# Reading an antibody interface on a LysR family regulator

An arginine stands on a helix of our target, a LysR family transcriptional regulator from Citrobacter, with both chains of an antibody Fv gathered around it. Every structure and binding effect here comes from computation, with no experimental measurement behind it.

Target sequence, possibly one domain of the protein: MNISINNILVFAAVMNTGGIVSASYYMNCSPSAVSLSLKKFCTCFPEKLFSREGRCLIPTEEAQLLYNDISPAIRNLLYAMTSSTDISSTAVEQIS

Starting Fv: VH: EVQLVESGGGLVQPGGSLRLSCAASGYTFTSHQINWVRQAPGKGLEWVGWILPSTGLTTYAADFKRRFTFSLDTSKSTAYLQMNSLRAEDTAVYYCAKALLLPFGFPSGFDVWGQGTLVTVSS VL: DIQMTQSPSSLSASVGDRVTITCSASQDIYYDLNWYQQKPGKAPKVLIYFARKLFSGVPSRFSGSGSGTDFTLTISSLQPEDFATYYCQQDFGNIPTFGQGTKVEIK

This is the structural model for those sequences.
């Protein structure tokens, strides 16, 4: 399995926000970059993770189960990075 | 101003049904989970479930899966909680709440709550 | 479901006291813990999220600490407006759960 951290974060952002366009806002990248990264993520799993209903991208039960397993790990990584940046953020505020 | 307003509470007999509304304003309705939390008189907080308006995805606490159903009217930025087969223990104030979003859209604590709507189930 | 246990169930304190409230999880929840304040007849309001991050507009006398299974909410110098019930809530599992609450009363 060859999955980049960026592909994992894009999957999580799509699950969190419900769409490619909304996820692109939180990823600070283009909708096409989100779509490409999501496609790459999905090819790593034998199960179908999304279906289309009209123009809507709908997560499958498999996607929800996968999201439930990985989202806590990402949230705790964000906590660790935020703890590191708290000191940095204070220093930046004082300089500016 | 971000605001959530619940309505539809009232007195209902055991076995009855009631639909609650949660009207949202001041933020992007479709990108945030709407969480339902209830509080029985003199008791603590109990999470009921959530709905994500953009997908219609839902999650319910085990005790409510069979009797409670979430739905939406996105044109009105409104979420609904349909409660069926009501019991005396369902008597509570029902809140809707919006989650705070962390980077990459992760939900965290409930940063905005409605005022609550009281449901009383008694004969 | 992940069980959250608060201690104490209630406490009496005077203005100016340092107050600590603990919350224990039935399994490791890392840092996925929030704290809320609720006054009678009002909706809860978030104080602390992500174990220690202070929500916007919340006074700095409130602080959160801990990780894993054991967490603490601290009020460094209790004020009259702090007499309320406090709840912890975990975000680690699929099903968020609340502690039973801690009522802080005037002594």
């Amino acid at each position: 399995m060859n999955i980049s951290i960026n592909n994992i974060l894009v999957f999580a952002a799509v699950m969190n926000t419900g769409g490619i366009v909304s996820a692109s806002y939180y990823m600070n990248c283009s909708p096409s970059a989100v779509s490409l990264s999501l496609k790459k993520f999905c090819t790593c799993f034998p199960e179908k993770l999304f279906s289309r209903e009209g123009r809507c991208l709908i997560p499958t039960e498999e996607a929800q189960l996968l999201y439930n397993d990985i989202s806590p790990a990402i949230r705790n990584l964000l906590y660790a990075m935020t703890s590191s940046t708290d000191i940095s953020s204070t220093a930046v505020e004082q300089i500016s | 101003e971000v605001q959530l307003v619940e309505s539809g509470g009232g007195l209902v007999q055991p076995g009855g049904s009631l639909r609650l509304s949660c009207a949202a304003s001041g933020y992007t309705f479709t990108s945030h989970q709407i969480n339902w939390v209830r509080q029985a008189p003199g008791k603590g907080l109990e999470w009921v479930g959530w709905i994500l308006p953009s997908t219609g995805l839902t999650t319910y606490a085990a005790d409510f899966k069979r009797r409670f159903t979430f739905s939406l009217d996105t044109s009105k930025s409104t979420a609904y909680l349909q409660m069926n087969s009501l019991r005396a223990e369902d008597t509570a104030v029902y809140y809707c709440a919006k989650a705070l979003l962390l980077p990459f859209g992760f939900p965290s604590g409930f940063d905005v709550w409605g005022q609550g709507t009281l449901v009383t189930v008694s004969s | 479901d992940i069980q959250m246990t608060q201690s104490p169930s209630s406490l009496s304190a005077s203005v100016g006291d340092r107050v600590t409230i603990t919350c224990s999880a039935s399994q490791d929840i890392y840092y996925d813990l929030n704290w809320y304040q609720q006054k009678p007849g009002k909706a809860p309001k978030v104080l602390i999220y992500f174990a220690r991050k202070l929500f916007s507009g919340v006074p700095s006398r409130f602080s959160g600490s801990g990780s894993g299974t054991d967490f603490t909410l601290t009020i460094s110098s209790l004020q009259p407006e702090d007499f309320a019930t406090y709840y912890c809530q975990q975000d680690f599992g699929n099903i968020p759960t609340f502690g039973q609450g801690t009522k802080v009363e005037i002594k």

Numbering runs sequentially along each chain and follows no antibody scheme. Antibody residues are marked VH or VL, and the others belong to the target.

The arginine is Arg75. At the start it forms salt bridges with VL Asp32 and VL Asp91, while VH Phe104 and VH Phe106 lie against the target's helices nearby. Each candidate is made from the best design so far and compared with it, and its substitutions carry forward only if it comes out ahead.

## Arg75 and the tip of CDR-H3

What happens if we change VL aspartate 32 to proline, in CDR-L1? The substitution is predicted to impair binding. The salt bridge to Arg75 gives way to a contact with Tyr79, and VL Phe50 also loses touch with Arg75. New contacts, including a salt bridge from VL Lys53 to Asp86, apparently cannot make up for removing a negative charge beside the arginine.

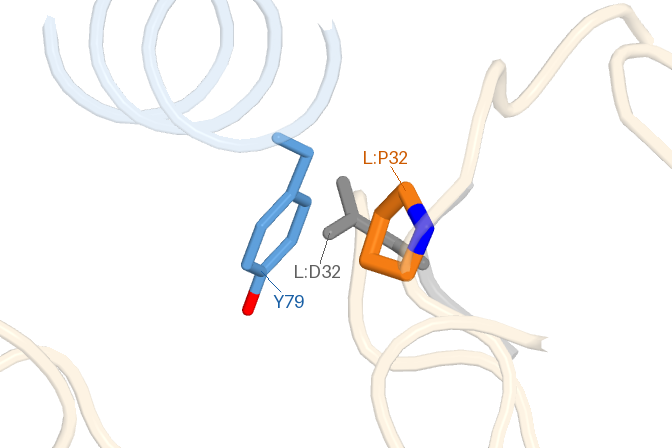
VL aspartate 32 to proline near Tyr79, with the old binder laid onto the new pose, the old side chain gray, the new one orange and target residues blue. Only one of the repeated predictions is pictured each time, with dashes for its possible hydrogen bonds; the text follows the consensus of the predictions, so the two can differ.

How about VH phenylalanine 106 to tyrosine, together with VL isoleucine 29 to threonine? This pair is also predicted to impair binding. VH Phe106 sits in a pocket formed by Ala12, Asn16, Tyr67, Ser71, Ile74, Arg75 and Leu78. Tyrosine keeps these neighbors and hydrogen-bonds to Ser71, but the pose shifts, perhaps to accommodate the hydroxyl. VL position 29 has no lasting contact either way, though an indirect effect remains possible.

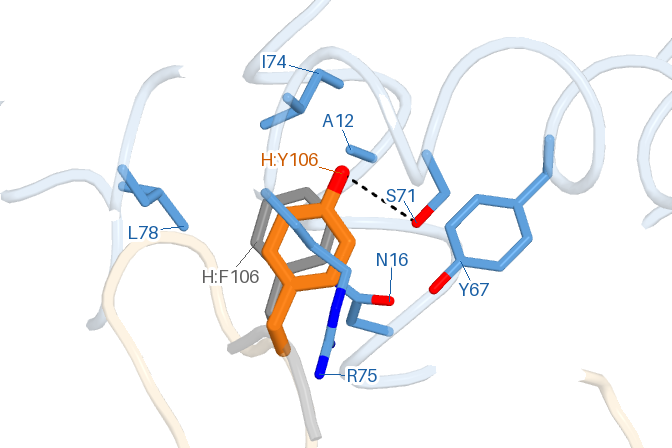
VH phenylalanine 106 to tyrosine among Ala12, Asn16, Tyr67, Ser71, Ile74, Arg75 and Leu78.

Suppose we combine VH leucine 52 to tyrosine with VH phenylalanine 104 to leucine? Predicted binding is impaired. VH Tyr52, in CDR-H2, settles against Thr17. VH Leu104 keeps Leu9, Leu78 and the backbone hydrogen bond to Asn16, but no longer reaches Met27. VH Pro103 and VL Phe50 both leave Leu78, and VH Pro107 loses its backbone hydrogen bond to Arg75. Leucine may underfill this hydrophobic patch, although either substitution could be responsible.

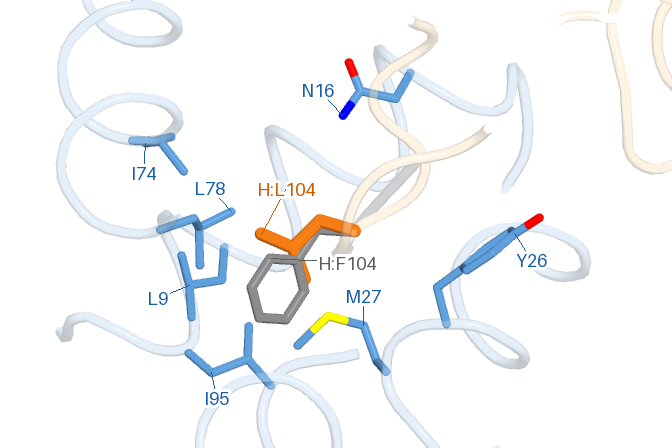
VH phenylalanine 104 to leucine, with Leu9, Asn16, Met27 and Leu78 among the residues drawn.

And VH phenylalanine 104 to proline, on its own? This is predicted to impair binding severely. The Fv can no longer be placed reliably, so there are no new contacts to read. Proline removes the ring that meets Leu9, Met27 and Leu78, restricts the backbone and has no amide hydrogen to donate. Any of these could unsettle the loop.

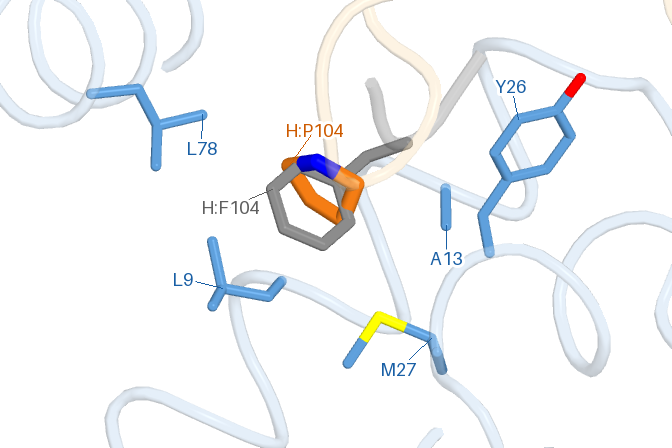
VH phenylalanine 104 to proline beside Leu9, Ala13, Tyr26, Met27 and Leu78.

## The Tyr79 face and the pocket by Ser71

What does VL alanine 51 to valine do in CDR-L2? It is predicted to improve binding, and we keep it. Alanine has no persistent contact, whereas valine reaches Tyr79, and its branched, nonpolar side chain plausibly suits the aromatic ring. Next door, VL Arg52 gains a hydrogen bond to the Tyr79 backbone, while VL Lys53 slips away from Thr82.

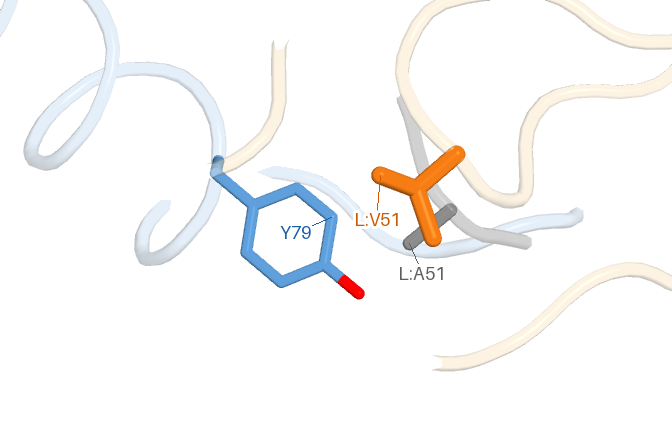
VL alanine 51 to valine beside Tyr79.

Now what of VH phenylalanine 106 to leucine, with VL valine 51 to arginine? Together they are predicted to impair binding greatly. Of the whole pocket, VH Leu106 holds only Ile74 and Arg75. VL Arg51 lies against Tyr79 and hydrogen-bonds to it, but VL Arg52 loses its packing and backbone hydrogen bond there. The poorly filled pocket is a likely cause, though the substitutions are not separated.

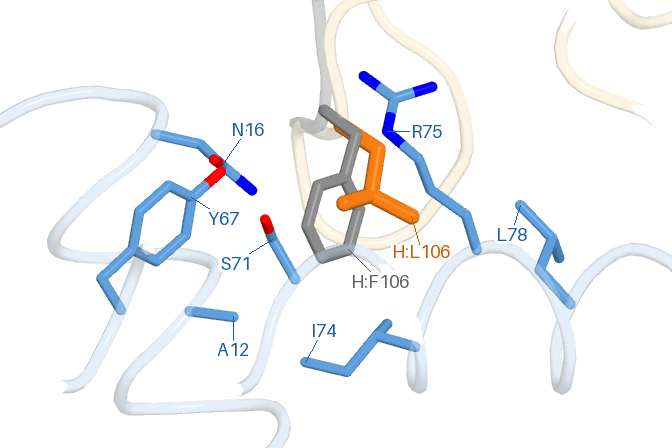
VH phenylalanine 106 to leucine amid Ala12, Asn16, Tyr67, Ser71, Ile74, Arg75 and Leu78.

What if VH threonine 30 to aspartate, VH leucine 52 to methionine, VH phenylalanine 106 to tyrosine and VL lysine 53 to leucine arrive together? The prediction is a large impairment of binding. VH Tyr106 again hydrogen-bonds to Ser71, this time losing Ala12 and Leu78. VH Met52 meets Thr17, VL Leu53 meets Thr82, and VH Asp30 stays marginal. Both tyrosine candidates fall behind, which casts suspicion on the hydroxyl without isolating it.

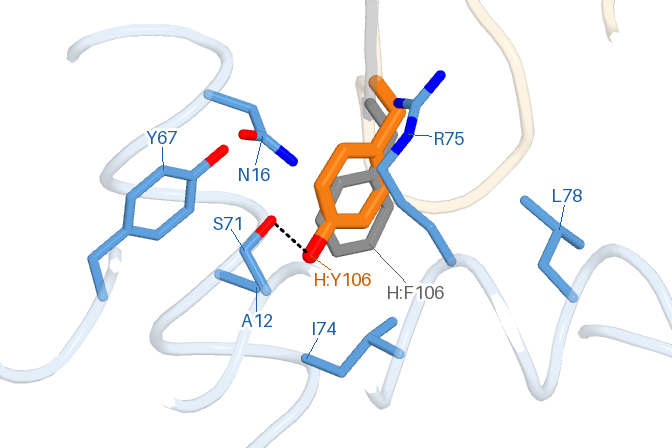
VH phenylalanine 106 to tyrosine, with Ala12, Ser71 and Leu78 among the surrounding residues.

## Around the rim

How does the Fv take VH serine 54 to glycine, in CDR-H2, with VL asparagine 94 to glutamine, in CDR-L3? The pair is predicted to improve binding and carries forward. The serine's hydrogen bond to the Thr17 backbone disappears, yet VH Leu52 now rests on Thr17 and Gly18, and VH Thr55 reaches Pro59. Glycine may let the loop settle closer. VL position 94 only grazes Asn68 before and after, so its share is unclear.

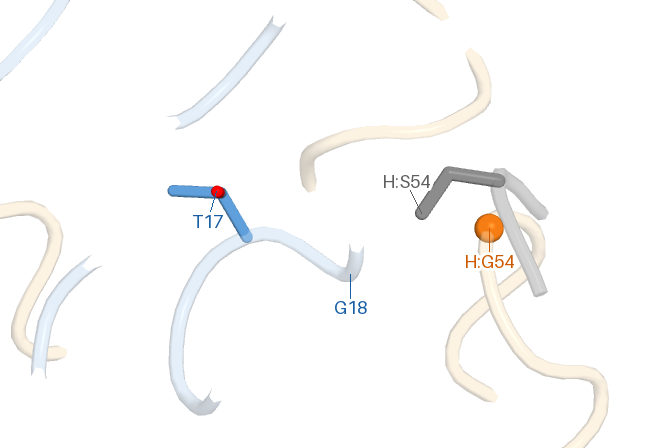
VH serine 54 to glycine near Thr17 and Gly18.

What follows from VH threonine 55 to serine plus VL tyrosine 31 to asparagine? Predicted binding is about the same, and neither is kept. Without threonine's methyl group, VH Ser55 only skims Gly18 and Pro59. VL Asn31 keeps Tyr79 but gives up Asn76, and VL Arg52 loses hydrogen bonds to the backbone of Tyr79 and Thr82. A new contact between VL Gln94 and Asn68 may offset some of this.

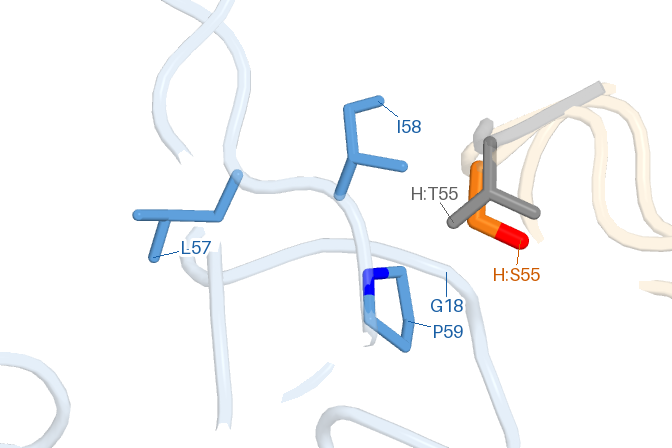
VH threonine 55 to serine beside the target's Gly18, Leu57, Ile58 and Pro59.

And VL tyrosine 31 to asparagine alone? Again predicted binding is essentially unchanged, so the tyrosine stays. Here the asparagine replaces packing against Asn76 with a hydrogen bond and still touches Tyr79, while VL Gln94 again meets Asn68. This CDR-L1 position seems not to need a ring.

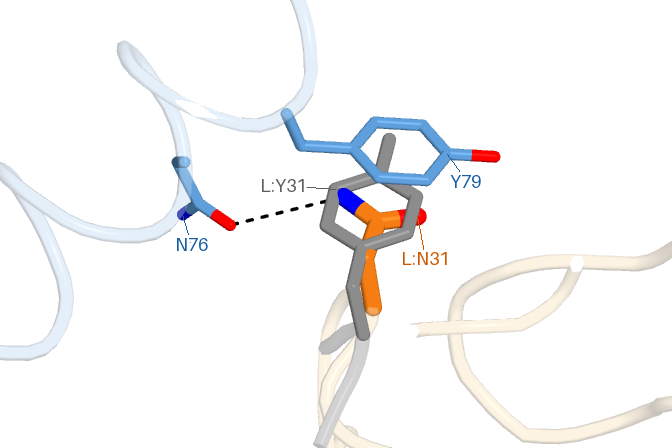
VL tyrosine 31 to asparagine beside Asn76 and Tyr79.

Where do we land with VH leucine 57 to phenylalanine, VH leucine 101 to histidine, VH leucine 102 to threonine and VL phenylalanine 92 to leucine? The set is predicted to impair binding sharply. VH Phe57 trades Pro59 for Gln64, VH His101 still meets Tyr26, VH Thr102 stays peripheral and VL Leu92 still meets Pro72. The pose moves, however, costing VL Val51 its Tyr79 contact and VL Arg52 its bond to that residue's backbone. We cannot single out a cause.

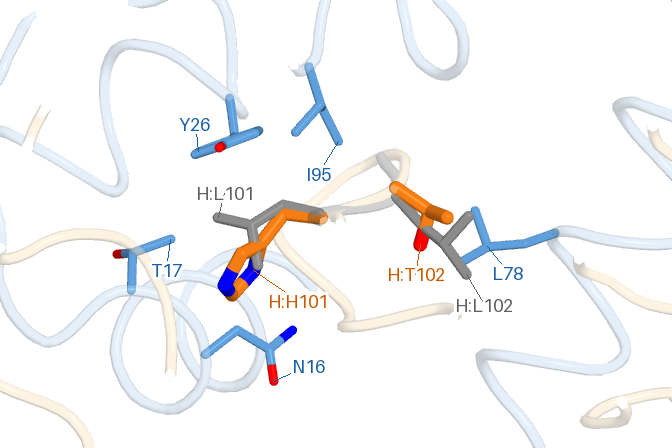
VH leucine 101 to histidine and VH leucine 102 to threonine, with Asn16, Thr17, Tyr26, Leu78 and Ile95.

What about VH leucine 57 to valine, VL tyrosine 31 to asparagine, VL lysine 53 to leucine and VL proline 96 to alanine? This candidate is predicted to improve binding and becomes the best design so far. VH Val57 keeps Pro59, and VL Asn31 keeps Tyr79 but not Asn76. VL Leu53 lies against Thr82, a reasonable nonpolar match, where lysine touched Ser83. VL Ala96, like the proline, makes no regular contact. Elsewhere VL Gln94 gains Tyr67, and VL Asp32 loses packing against Arg75 but retains its salt bridge. The credit belongs to the set, especially as VL Asn31 alone is neutral and VL Leu53 also appears in a much poorer candidate.

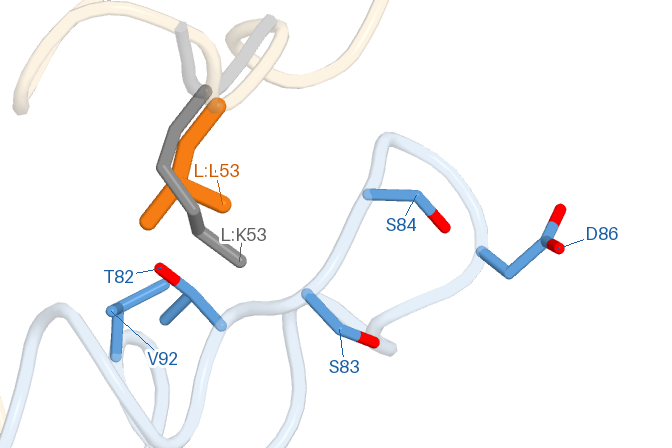
VL lysine 53 to leucine near Thr82, Ser83 and Asp86.

How does VH serine 108 to tyrosine fare alongside VL glutamine 94 to valine? Binding is predicted to be greatly impaired. The shorter VL Val94 loses Tyr67, and VH Tyr108 hardly engages Arg75, just like the serine. Farther off, VH Leu52 leaves Gly18, and VL Val51 and VL Arg52 loosen their hold on Tyr79. The small local changes do not readily explain so large an effect.

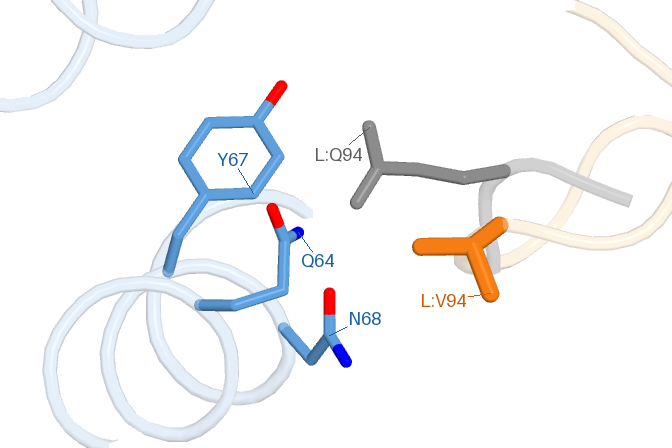
VL glutamine 94 to valine near Gln64, Tyr67 and Asn68.

## CDR-H3 and the neighbors of Arg75

What does VH phenylalanine 106 to glycine do by itself? It is predicted to impair binding severely. All the ring's pocket contacts vanish, leaving a backbone hydrogen bond to Tyr26. The loop finds other contacts, with VH Leu102 on Leu78, VH Pro103 on Val92 and the VH Gly105 backbone bonding to Arg75. These apparently cannot replace a filled pocket, and here the loss traces to a single position.

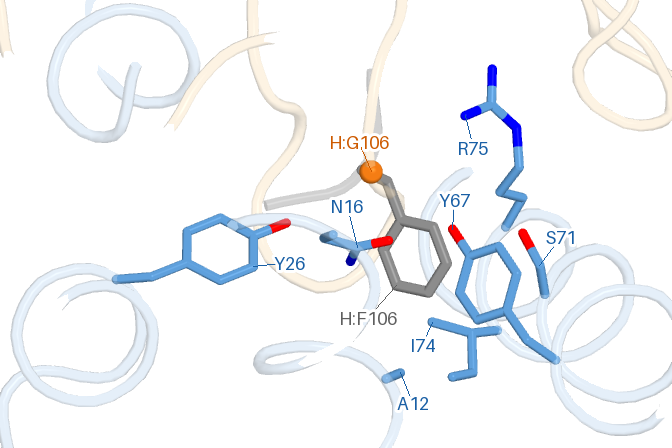
VH phenylalanine 106 to glycine, with Asn16, Tyr26, Tyr67, Ile74 and Arg75 among the residues drawn.

What comes of VH glycine 105 to aspartate with VL phenylalanine 50 to leucine? A large impairment of binding is predicted, and no dependable pose emerges. VH Gly105 lies between the two phenylalanines of CDR-H3, close to Asn16, Thr17 and Tyr26, where a side chain might not fit. VL Phe50 covers Arg75, Leu78 and Tyr79, which leucine may be unable to span.

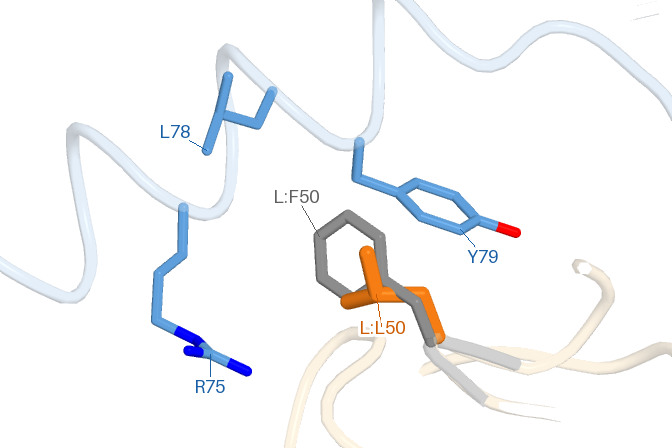
VL phenylalanine 50 to leucine near Arg75, Leu78 and Tyr79, with the variant laid onto the earlier design's pose.

And if we take VH leucine 102 to glutamate, VH glycine 105 to alanine, VL asparagine 31 to serine and VL phenylalanine 50 to leucine? These too are predicted to impair binding greatly, with the Fv's placement again uncertain. Glutamate adds charge where leucine brushes Tyr26 and Arg75, and serine shortens a side chain touching Tyr79. Like the previous candidate, this one replaces both VH Gly105 and VL Phe50, so we cannot tell which matters more.

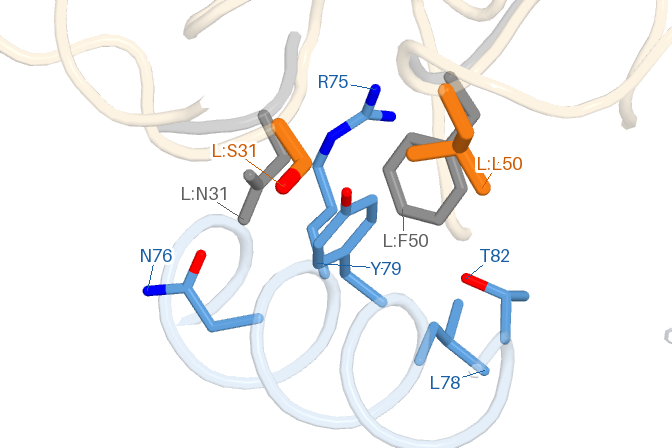
VL phenylalanine 50 to leucine and VL asparagine 31 to serine near Arg75, Asn76, Leu78, Tyr79 and Thr82, with the variant laid onto the earlier design's pose.

What is the effect of VH histidine 32 to arginine with VL aspartate 91 to asparagine? They are predicted to impair binding. VH Arg32, in CDR-H1, turns a faint contact with Tyr26 into a hydrogen bond, and VL Leu53 picks up Ile87. But VL Asn91, similar to aspartate in shape yet uncharged, loses the salt bridge to Arg75. That is the likelier cause, echoing the result at VL Asp32.

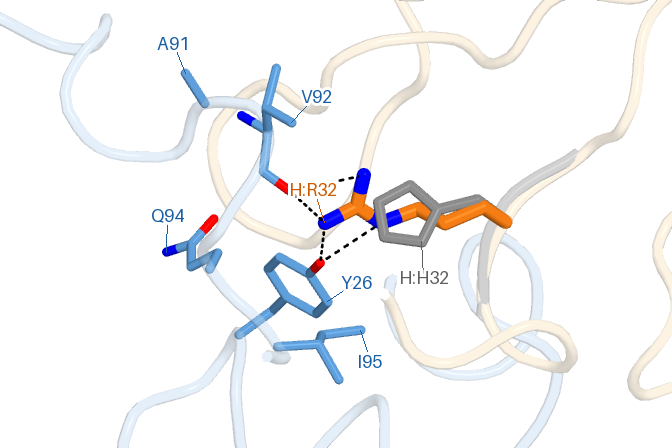
VH histidine 32 to arginine near Tyr26, Ala91, Val92, Gln94 and Ile95 of the target.

## The whole interface

The best design overall carries VH Gly54 and Val57, and VL Asn31, Val51, Leu53, Gln94 and Ala96. It is predicted to bind far better than the starting Fv, through a confidently modelled interface.

Its sequence: VH: EVQLVESGGGLVQPGGSLRLSCAASGYTFTSHQINWVRQAPGKGLEWVGWILPGTGVTTYAADFKRRFTFSLDTSKSTAYLQMNSLRAEDTAVYYCAKALLLPFGFPSGFDVWGQGTLVTVSS VL: DIQMTQSPSSLSASVGDRVTITCSASQDIYNDLNWYQQKPGKAPKVLIYFVRLLFSGVPSRFSGSGSGTDFTLTISSLQPEDFATYYCQQDFGQIATFGQGTKVEIK

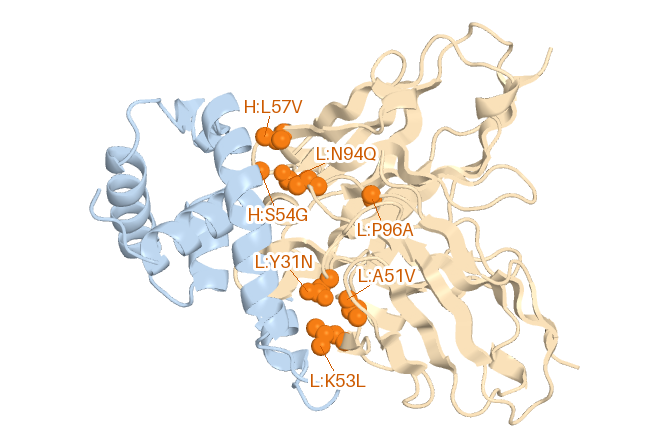
The final complex, with the target pale blue, the binder pale orange and side chains that differ from the start as orange spheres.

So what does this target want from a binder? The predictions favor phenylalanine at VH 106, filling the pocket beside Ile74 and Arg75, and at VH 104, covering Leu9, Met27 and Leu78. They favor aspartates at VL 32 and VL 91 to pair with Arg75, and valine at VL 51 against Tyr79, beside the hydrogen-bonding VL Arg52. VL Phe50 and VH Gly105 look worth keeping, though they are only ever changed together.

The rim is more tolerant. VL 31 accepts tyrosine or asparagine, and as parts of combinations the predictions favor small residues at VH 54 and VH 57, leucine at VL 53 and glutamine at VL 94. They argue against shrinking either CDR-H3 ring, removing a charge that faces Arg75, or disturbing the core for an extra hydrogen bond, such as the one from VH Tyr106 to Ser71.